# Nanobody design against a Planctomycetota cytochrome c domain-containing protein

Target sequence, possibly one domain of the protein: MSISEGAEIDTKKLFKTHCLPCHGEDGKGTDLGQGLGTPDLTNAEWQKTKPDTRFVEQILNGSEKMFPFKDKLNMEEVQALVAYVRQFAQR

Starting nanobody, numbered sequentially along the chain: QVQLVESGGGLVQPGGSLRLSCAASRSIASIDFMGWYRQAPGKERESVASHFSDGSTNYADSVKGRFTISRDNAKNTVYLQMNSLKPEDTAVYYCTTYSFERGRASWGQGTQVTVSS

Predicted complex (target, then binder):
Amino acid sequence: MSISEGAEIDTKKLFKTHCLPCHGEDGKGTDLGQGLGTPDLTNAEWQKTKPDTRFVEQILNGSEKMFPFKDKLNMEEVQALVAYVRQFAQR
Amino acid sequence: QVQLVESGGGLVQPGGSLRLSCAASRSIASIDFMGWYRQAPGKERESVASHFSDGSTNYADSVKGRFTISRDNAKNTVYLQMNSLKPEDTAVYYCTTYSFERGRASWGQGTQVTVSS
């Protein structure tokens, strides 16, 4: 029971629910996110300056303007979201 | 555009409670994200509480366990219950909403909360 459930992460749904209101479906930022200063996730040069561990830390601990998810998402879900975010810069 | 009006702010002693209201000009049943942010003098606006499309909530670490966000769709109102208030909670509190369908955010004009020691 536990192994199956732990392996099935719907990353697109997680992103839509928790991240999209600020980061946008396309990763460029919604008007809400842009008003709060969220970065453009499609910027490949910016993303190259950020190792995966920095994205993990940002999701877990948040910042003044981004809510922390350390009590809401497990590490597997966080790592799936990092991979999802990387895809915005790979097109 | 959705209009949001915050109310319920005021002066309160440390340890006290306030309940903020954020009244929307249209139905919030279709609103996917609702949040409270605050801004103290000389500081940037910071996150306080959120209510996501799946009904889950999130909080800044500094308010977790003391503040509760909720919604009442029948009254088109989002609430922030603030308990065990501290001087550090002094700020203007802003309500915001975001709709996936409309792709737009709305912000209120804010309500002042002052916690006087």

All structures and binding effects here were computed, and none was measured.

1. In terms of predicted binding, S50F with N58T was a large step backward from the starting design. In the binder's CDR2, S50 had rested against target F67, and the phenylalanine also reached target P21 and L32. T58 kept the hydrogen bond to the target's P68 backbone but lost target K72. Three other binder residues each lost a contact, which suggested crowding by the new ring, though either mutation could have been responsible.

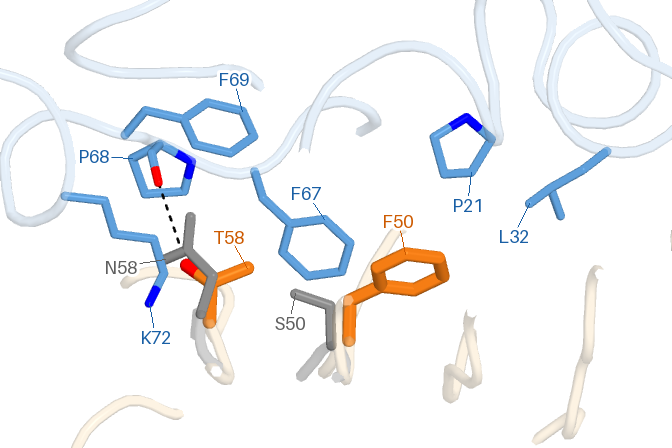
S50F and N58T near target P21, L32, F67, P68 and K72, with old side chains gray, new ones orange and target residues blue. Throughout, dashed lines are the polar contacts of just the one model drawn; some don't hold up in repeat predictions, and the text doesn't count them.

2. Y98P was predicted to reduce affinity sharply. The CDR3 tyrosine had covered target P21, T30 and L32, and without it no reliable complex could be modelled. Proline removes the aromatic surface and constrains the backbone, and either effect may have mattered.

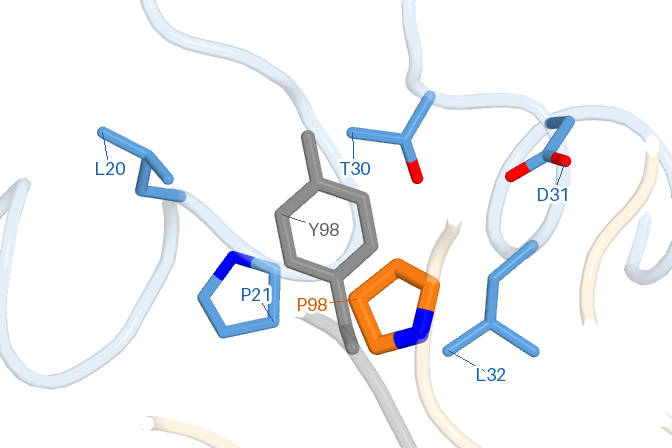
Y98P beside target P21, T30 and L32.

3. I'd call the combination of D54T, F100Y and G103L a heavy loser for predicted binding. Binder D54 had touched target T17, F100 had lain against target K16, L20 and P21, and G103 had grazed target D31. The candidate's placement was too uncertain to show which mutation did the harm.

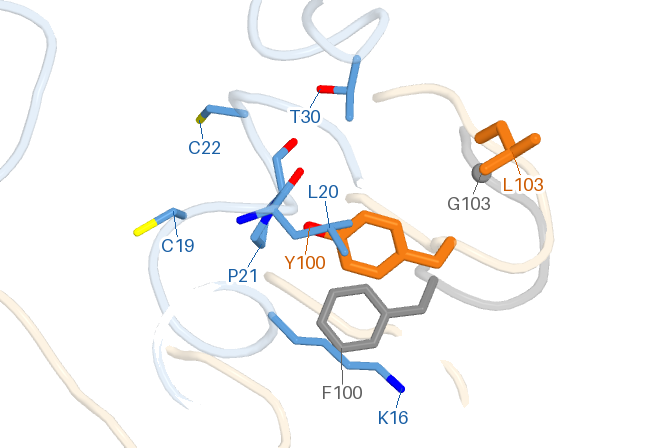
F100Y and G103L, overlaid on the earlier design's pose, near target K16, L20 and P21.

4. For modelled binding, S50R was a major setback from the starting design, still the current lead. Arginine kept serine's contact with target F67 and added target F69, while binder D54 lost target T17. A long, charged side chain probably fitted poorly beside these aromatic rings.

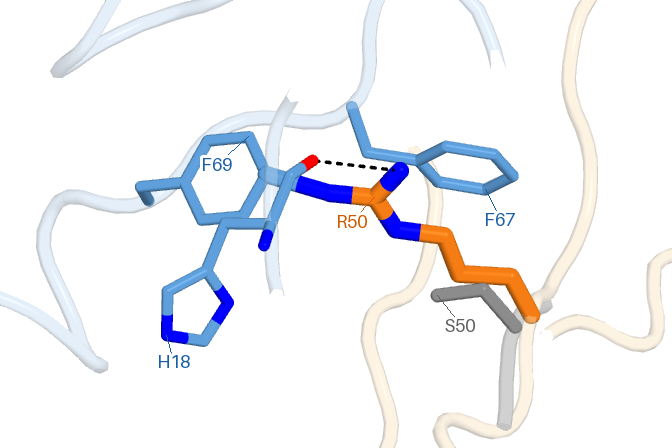
S50R with target H18, F67 and F69.

5. F52G with G103Y was computed to weaken binding greatly. The CDR2 phenylalanine had contacted target T17, H18 and F69, whereas glycine held no lasting contact. Binder N58 gained target F69 but lost its hydrogen bond to the P68 backbone, and Y103 only brushed target E25. The missing ring was the likelier cause, although it was not tested alone.

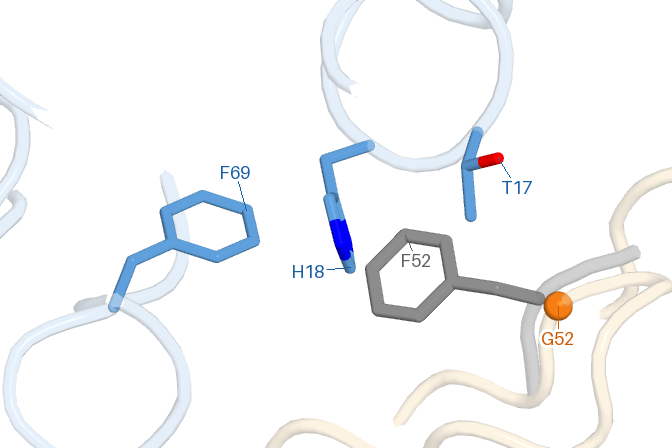
F52G beside target T17, H18 and F69.

6. Y59P, Y98D and G103R together lost badly on predicted binding. Binder Y59 and G103 had been only marginal contacts, while Y98 had spanned target P21, T30 and L32. The model found no dependable pose. As with Y98P, removing that ring may have been enough, but the other mutations clouded the reading.

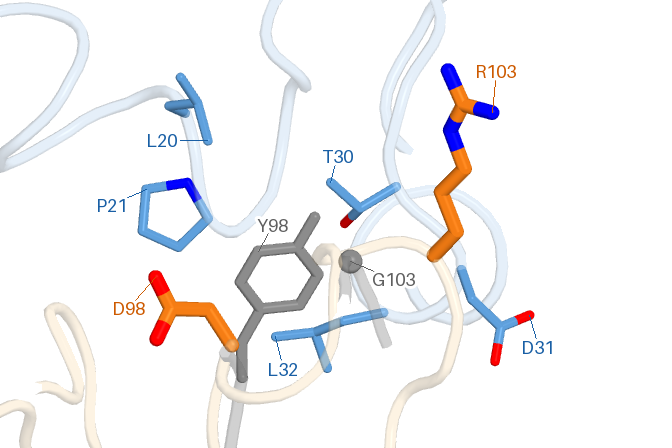
Y98D and G103R near target P21, T30, D31 and L32.

7. In terms of predicted binding, F52Y was an improvement, and it became the current lead. Tyrosine kept the contacts with target T17 and H18 but dropped F69 in this model. A hydroxyl may suit those polar neighbors, yet no new hydrogen bond appeared, so the contacts did not explain the gain.

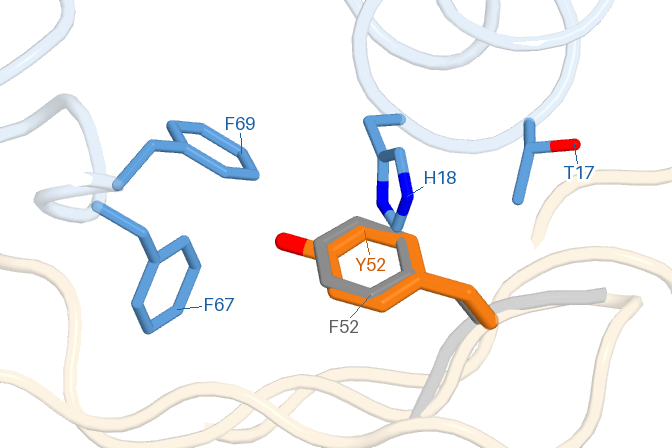
F52Y among target T17, H18, F67 and F69.

8. I31S with F33Y was predicted to enhance affinity, and both CDR1 mutations were carried forward. Binder position 31 made no stable contact before or after, and Y33 lay on target P21 and L32 as phenylalanine had. Binder Y98 traded target L32 for L20. Neither mutation could be credited separately. In this new lead, binder Y52 again touched target F69, and framework Y37 touched target F67.

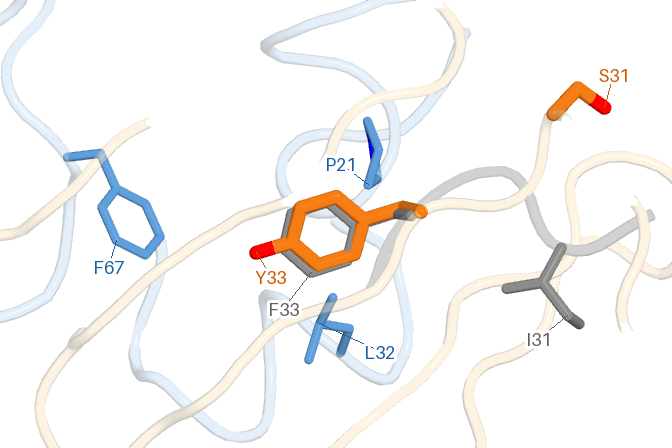
I31S and F33Y, shown with target P21, L32 and F67.

9. I'd call D54T a loser by a wide margin for predicted binding. The aspartate had only skimmed target T17 in the current lead, and threonine made no consistent contact. Binder Y37 lost target F67, and Y52 lost target F69. So large an effect from so light a contact suggested that aspartate helped shape CDR2.

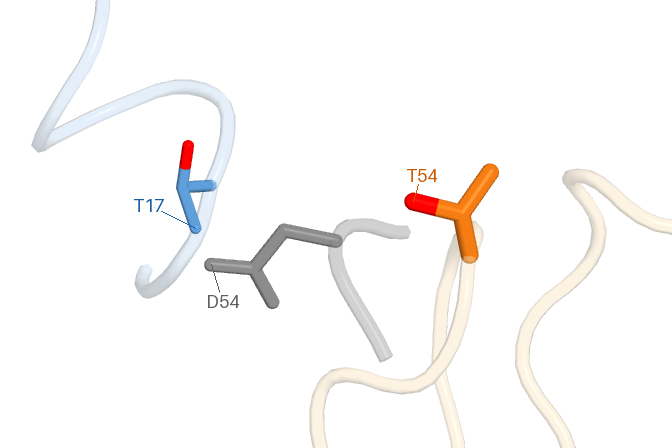
D54T next to target T17.

10. For computed binding, S50D with the reversion Y52F fell far behind the current lead. D50 still met target F67, but F52 lost target F69. Binder N58 gave up both target K72 and the P68 hydrogen bond, and Y37 left target F67. A carboxylate against an aromatic surface was plausibly costly, on top of undoing a favorable mutation.

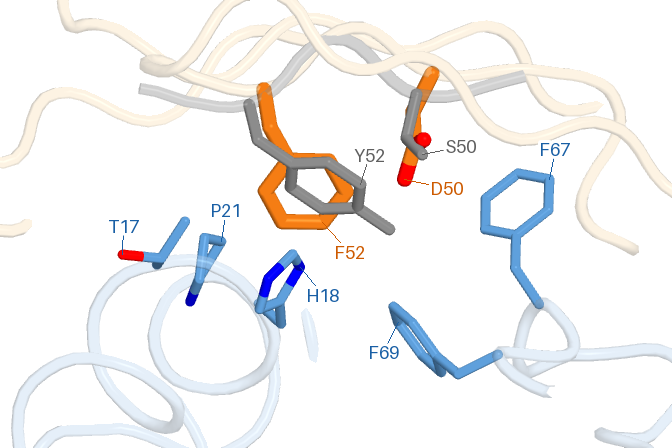
S50D and Y52F with target T17, H18, F67 and F69.

11. Y52F with N58Y was expected to lower affinity substantially. Y58 kept target F67 and K72, added F69, and both touched and hydrogen-bonded to target H18. However, the asparagine's bond to the target's P68 backbone disappeared, binder F52 lost target F69, and Y37 lost target F67. The new contacts apparently did not make up for those losses.

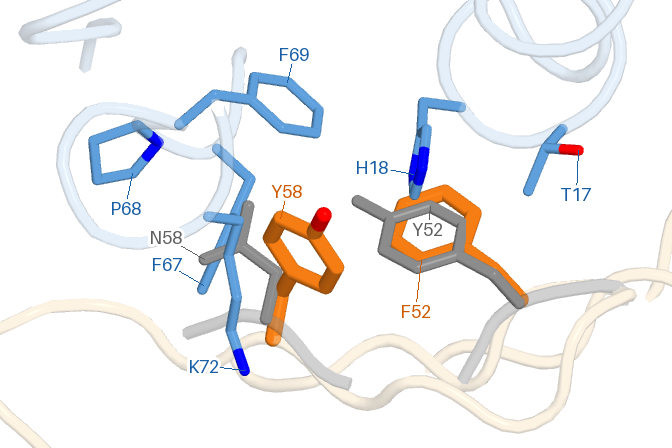
Y52F and N58Y among target H18, F67, P68, F69 and K72.

12. The set of Y33V, S50R and S53Y was a heavy loser for predicted binding. V33 kept target P21 but no longer reached L32, and binder Y52 lost target F69. R50 stayed on target F67 and hydrogen-bonded to the H18 backbone, while Y53 turned a faint contact with target T17 into a hydrogen bond. These bonds did not rescue a candidate carrying S50R, which had already fared poorly alone.

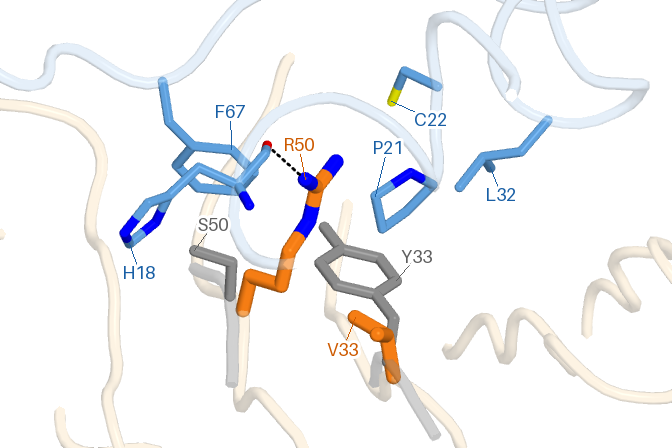
Y33V and S50R near target H18, P21, L32 and F67.

13. In terms of predicted binding, S50A, Y59F and F100L together improved on the current lead and replaced it. Alanine kept serine's contact with target F67, and F59, like the tyrosine, only grazed target F67 and P68. L100 merely brushed target K16 and L20, giving up the phenylalanine's closer fit and its contact with P21, while binder Y98 regained target L32. A small nonpolar residue plausibly suited position 50, but no mutation was isolated.

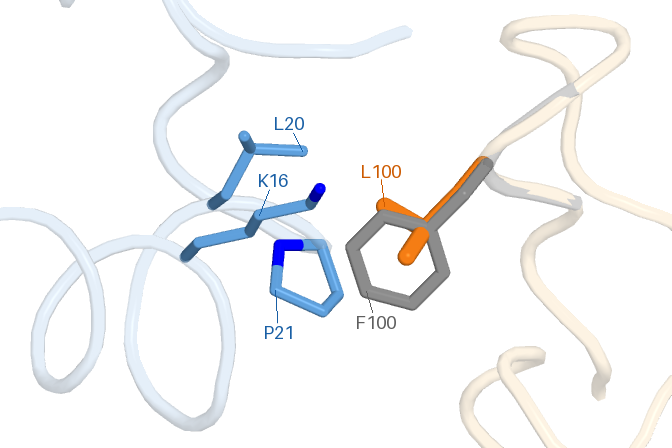
F100L beside target K16, L20 and P21.

14. A50L with N58L was predicted to reduce affinity severely. Both original residues had touched target F67, and N58 had also engaged target K72 and the P68 backbone. No trustworthy pose emerged. Leucine may have been too bulky at 50, and its side chain could offer no hydrogen bond at 58.

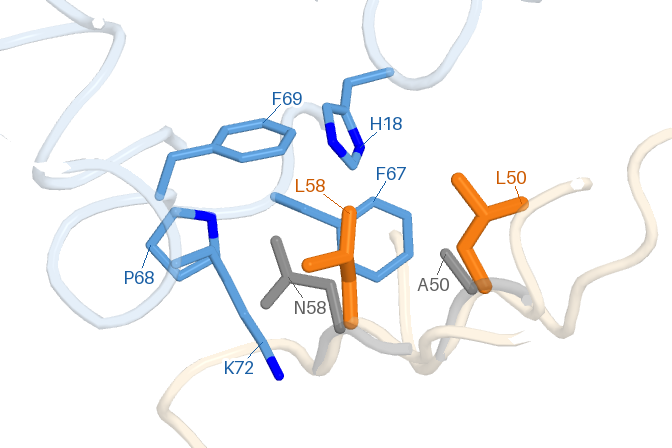
A50L and N58L, overlaid on the earlier design's pose, near target F67, P68 and K72.

15. I'd call Y52F with A105R a big loser for modelled binding. F52 retained target T17, H18 and F69. In CDR3, R105 kept a hydrogen bond to target D31 and the contact with L32, and it also pressed against D31 without forming a salt bridge. Binder Y37 lost target F67, as in the other Y52F candidates, but the contacts did little to explain so large a drop.

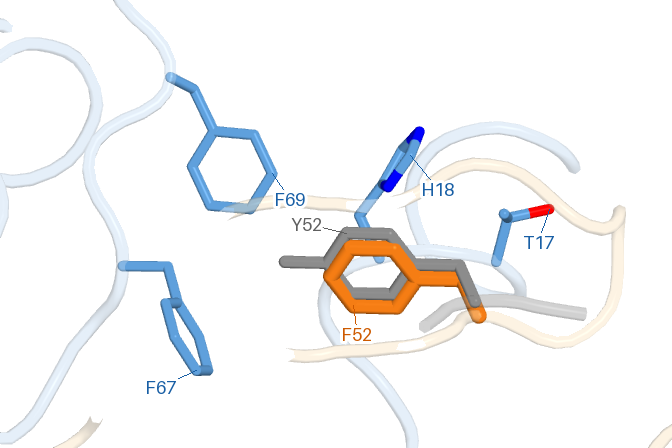
Y52F with target T17, H18, F67 and F69.

16. For predicted binding, S56H, N58V and A105N together were a long step back from the current lead. H56 replaced a light touch on target H18 with a hydrogen bond and closer contact, and it also reached K72. V58 added target F69 but lost the P68 bond. N105 hydrogen-bonded to the target's L32 backbone, where alanine's backbone had bonded to D31. Binder Y52 and L100 gained interactions, while Y37, D54 and Y98 each lost one. The cause could not be assigned to one mutation.

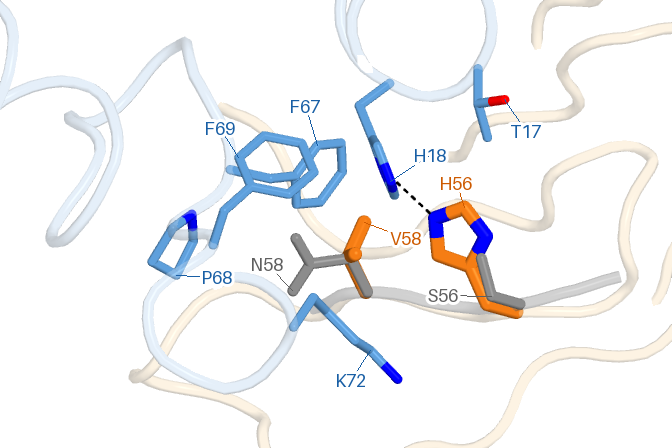
S56H and N58V near target H18, F67, P68, F69 and K72.

The best design was candidate 13, carrying I31S, F33Y, S50A, F52Y, Y59F and F100L. It was predicted to bind far better than the starting design, with a confidently modelled interface.

Final sequence: QVQLVESGGGLVQPGGSLRLSCAASRSIASSDYMGWYRQAPGKERESVAAHYSDGSTNFADSVKGRFTISRDNAKNTVYLQMNSLKPEDTAVYYCTTYSLERGRASWGQGTQVTVSS

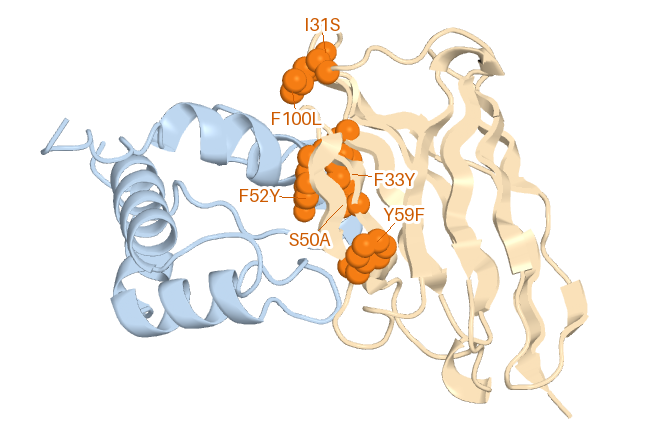
The final complex, with the target pale blue, the binder pale orange and side chains that differ from the start as orange spheres.

The predictions favored aromatic cover for the target's helical patch around P21 and L32, supplied by binder Y33 and Y98 with support from T96, A105 and W107. At target T17, H18 and F69, they preferred tyrosine at binder position 52, with aspartate kept at 54. Against target F67, they favored a small, uncharged residue at 50, alanine or serine. Asparagine at 58 hydrogen-bonded to the target's P68 backbone, and every candidate that replaced it fared worse, though always alongside other mutations.

The framework contacts were never mutated, so their importance remained untested. Binder Y37 lay on target L36 and F67, and S47 hydrogen-bonded to the target's E64 backbone. Binder E44, D61 and K64 formed salt bridges with target K65, K70 and D71, respectively.

The predictions argued against bulk or charge at binder position 50, loss of the ring at 52 or 98, and threonine at 54. Phenylalanine at 100 was not essential, and several candidates that made new hydrogen bonds were still predicted to bind much worse.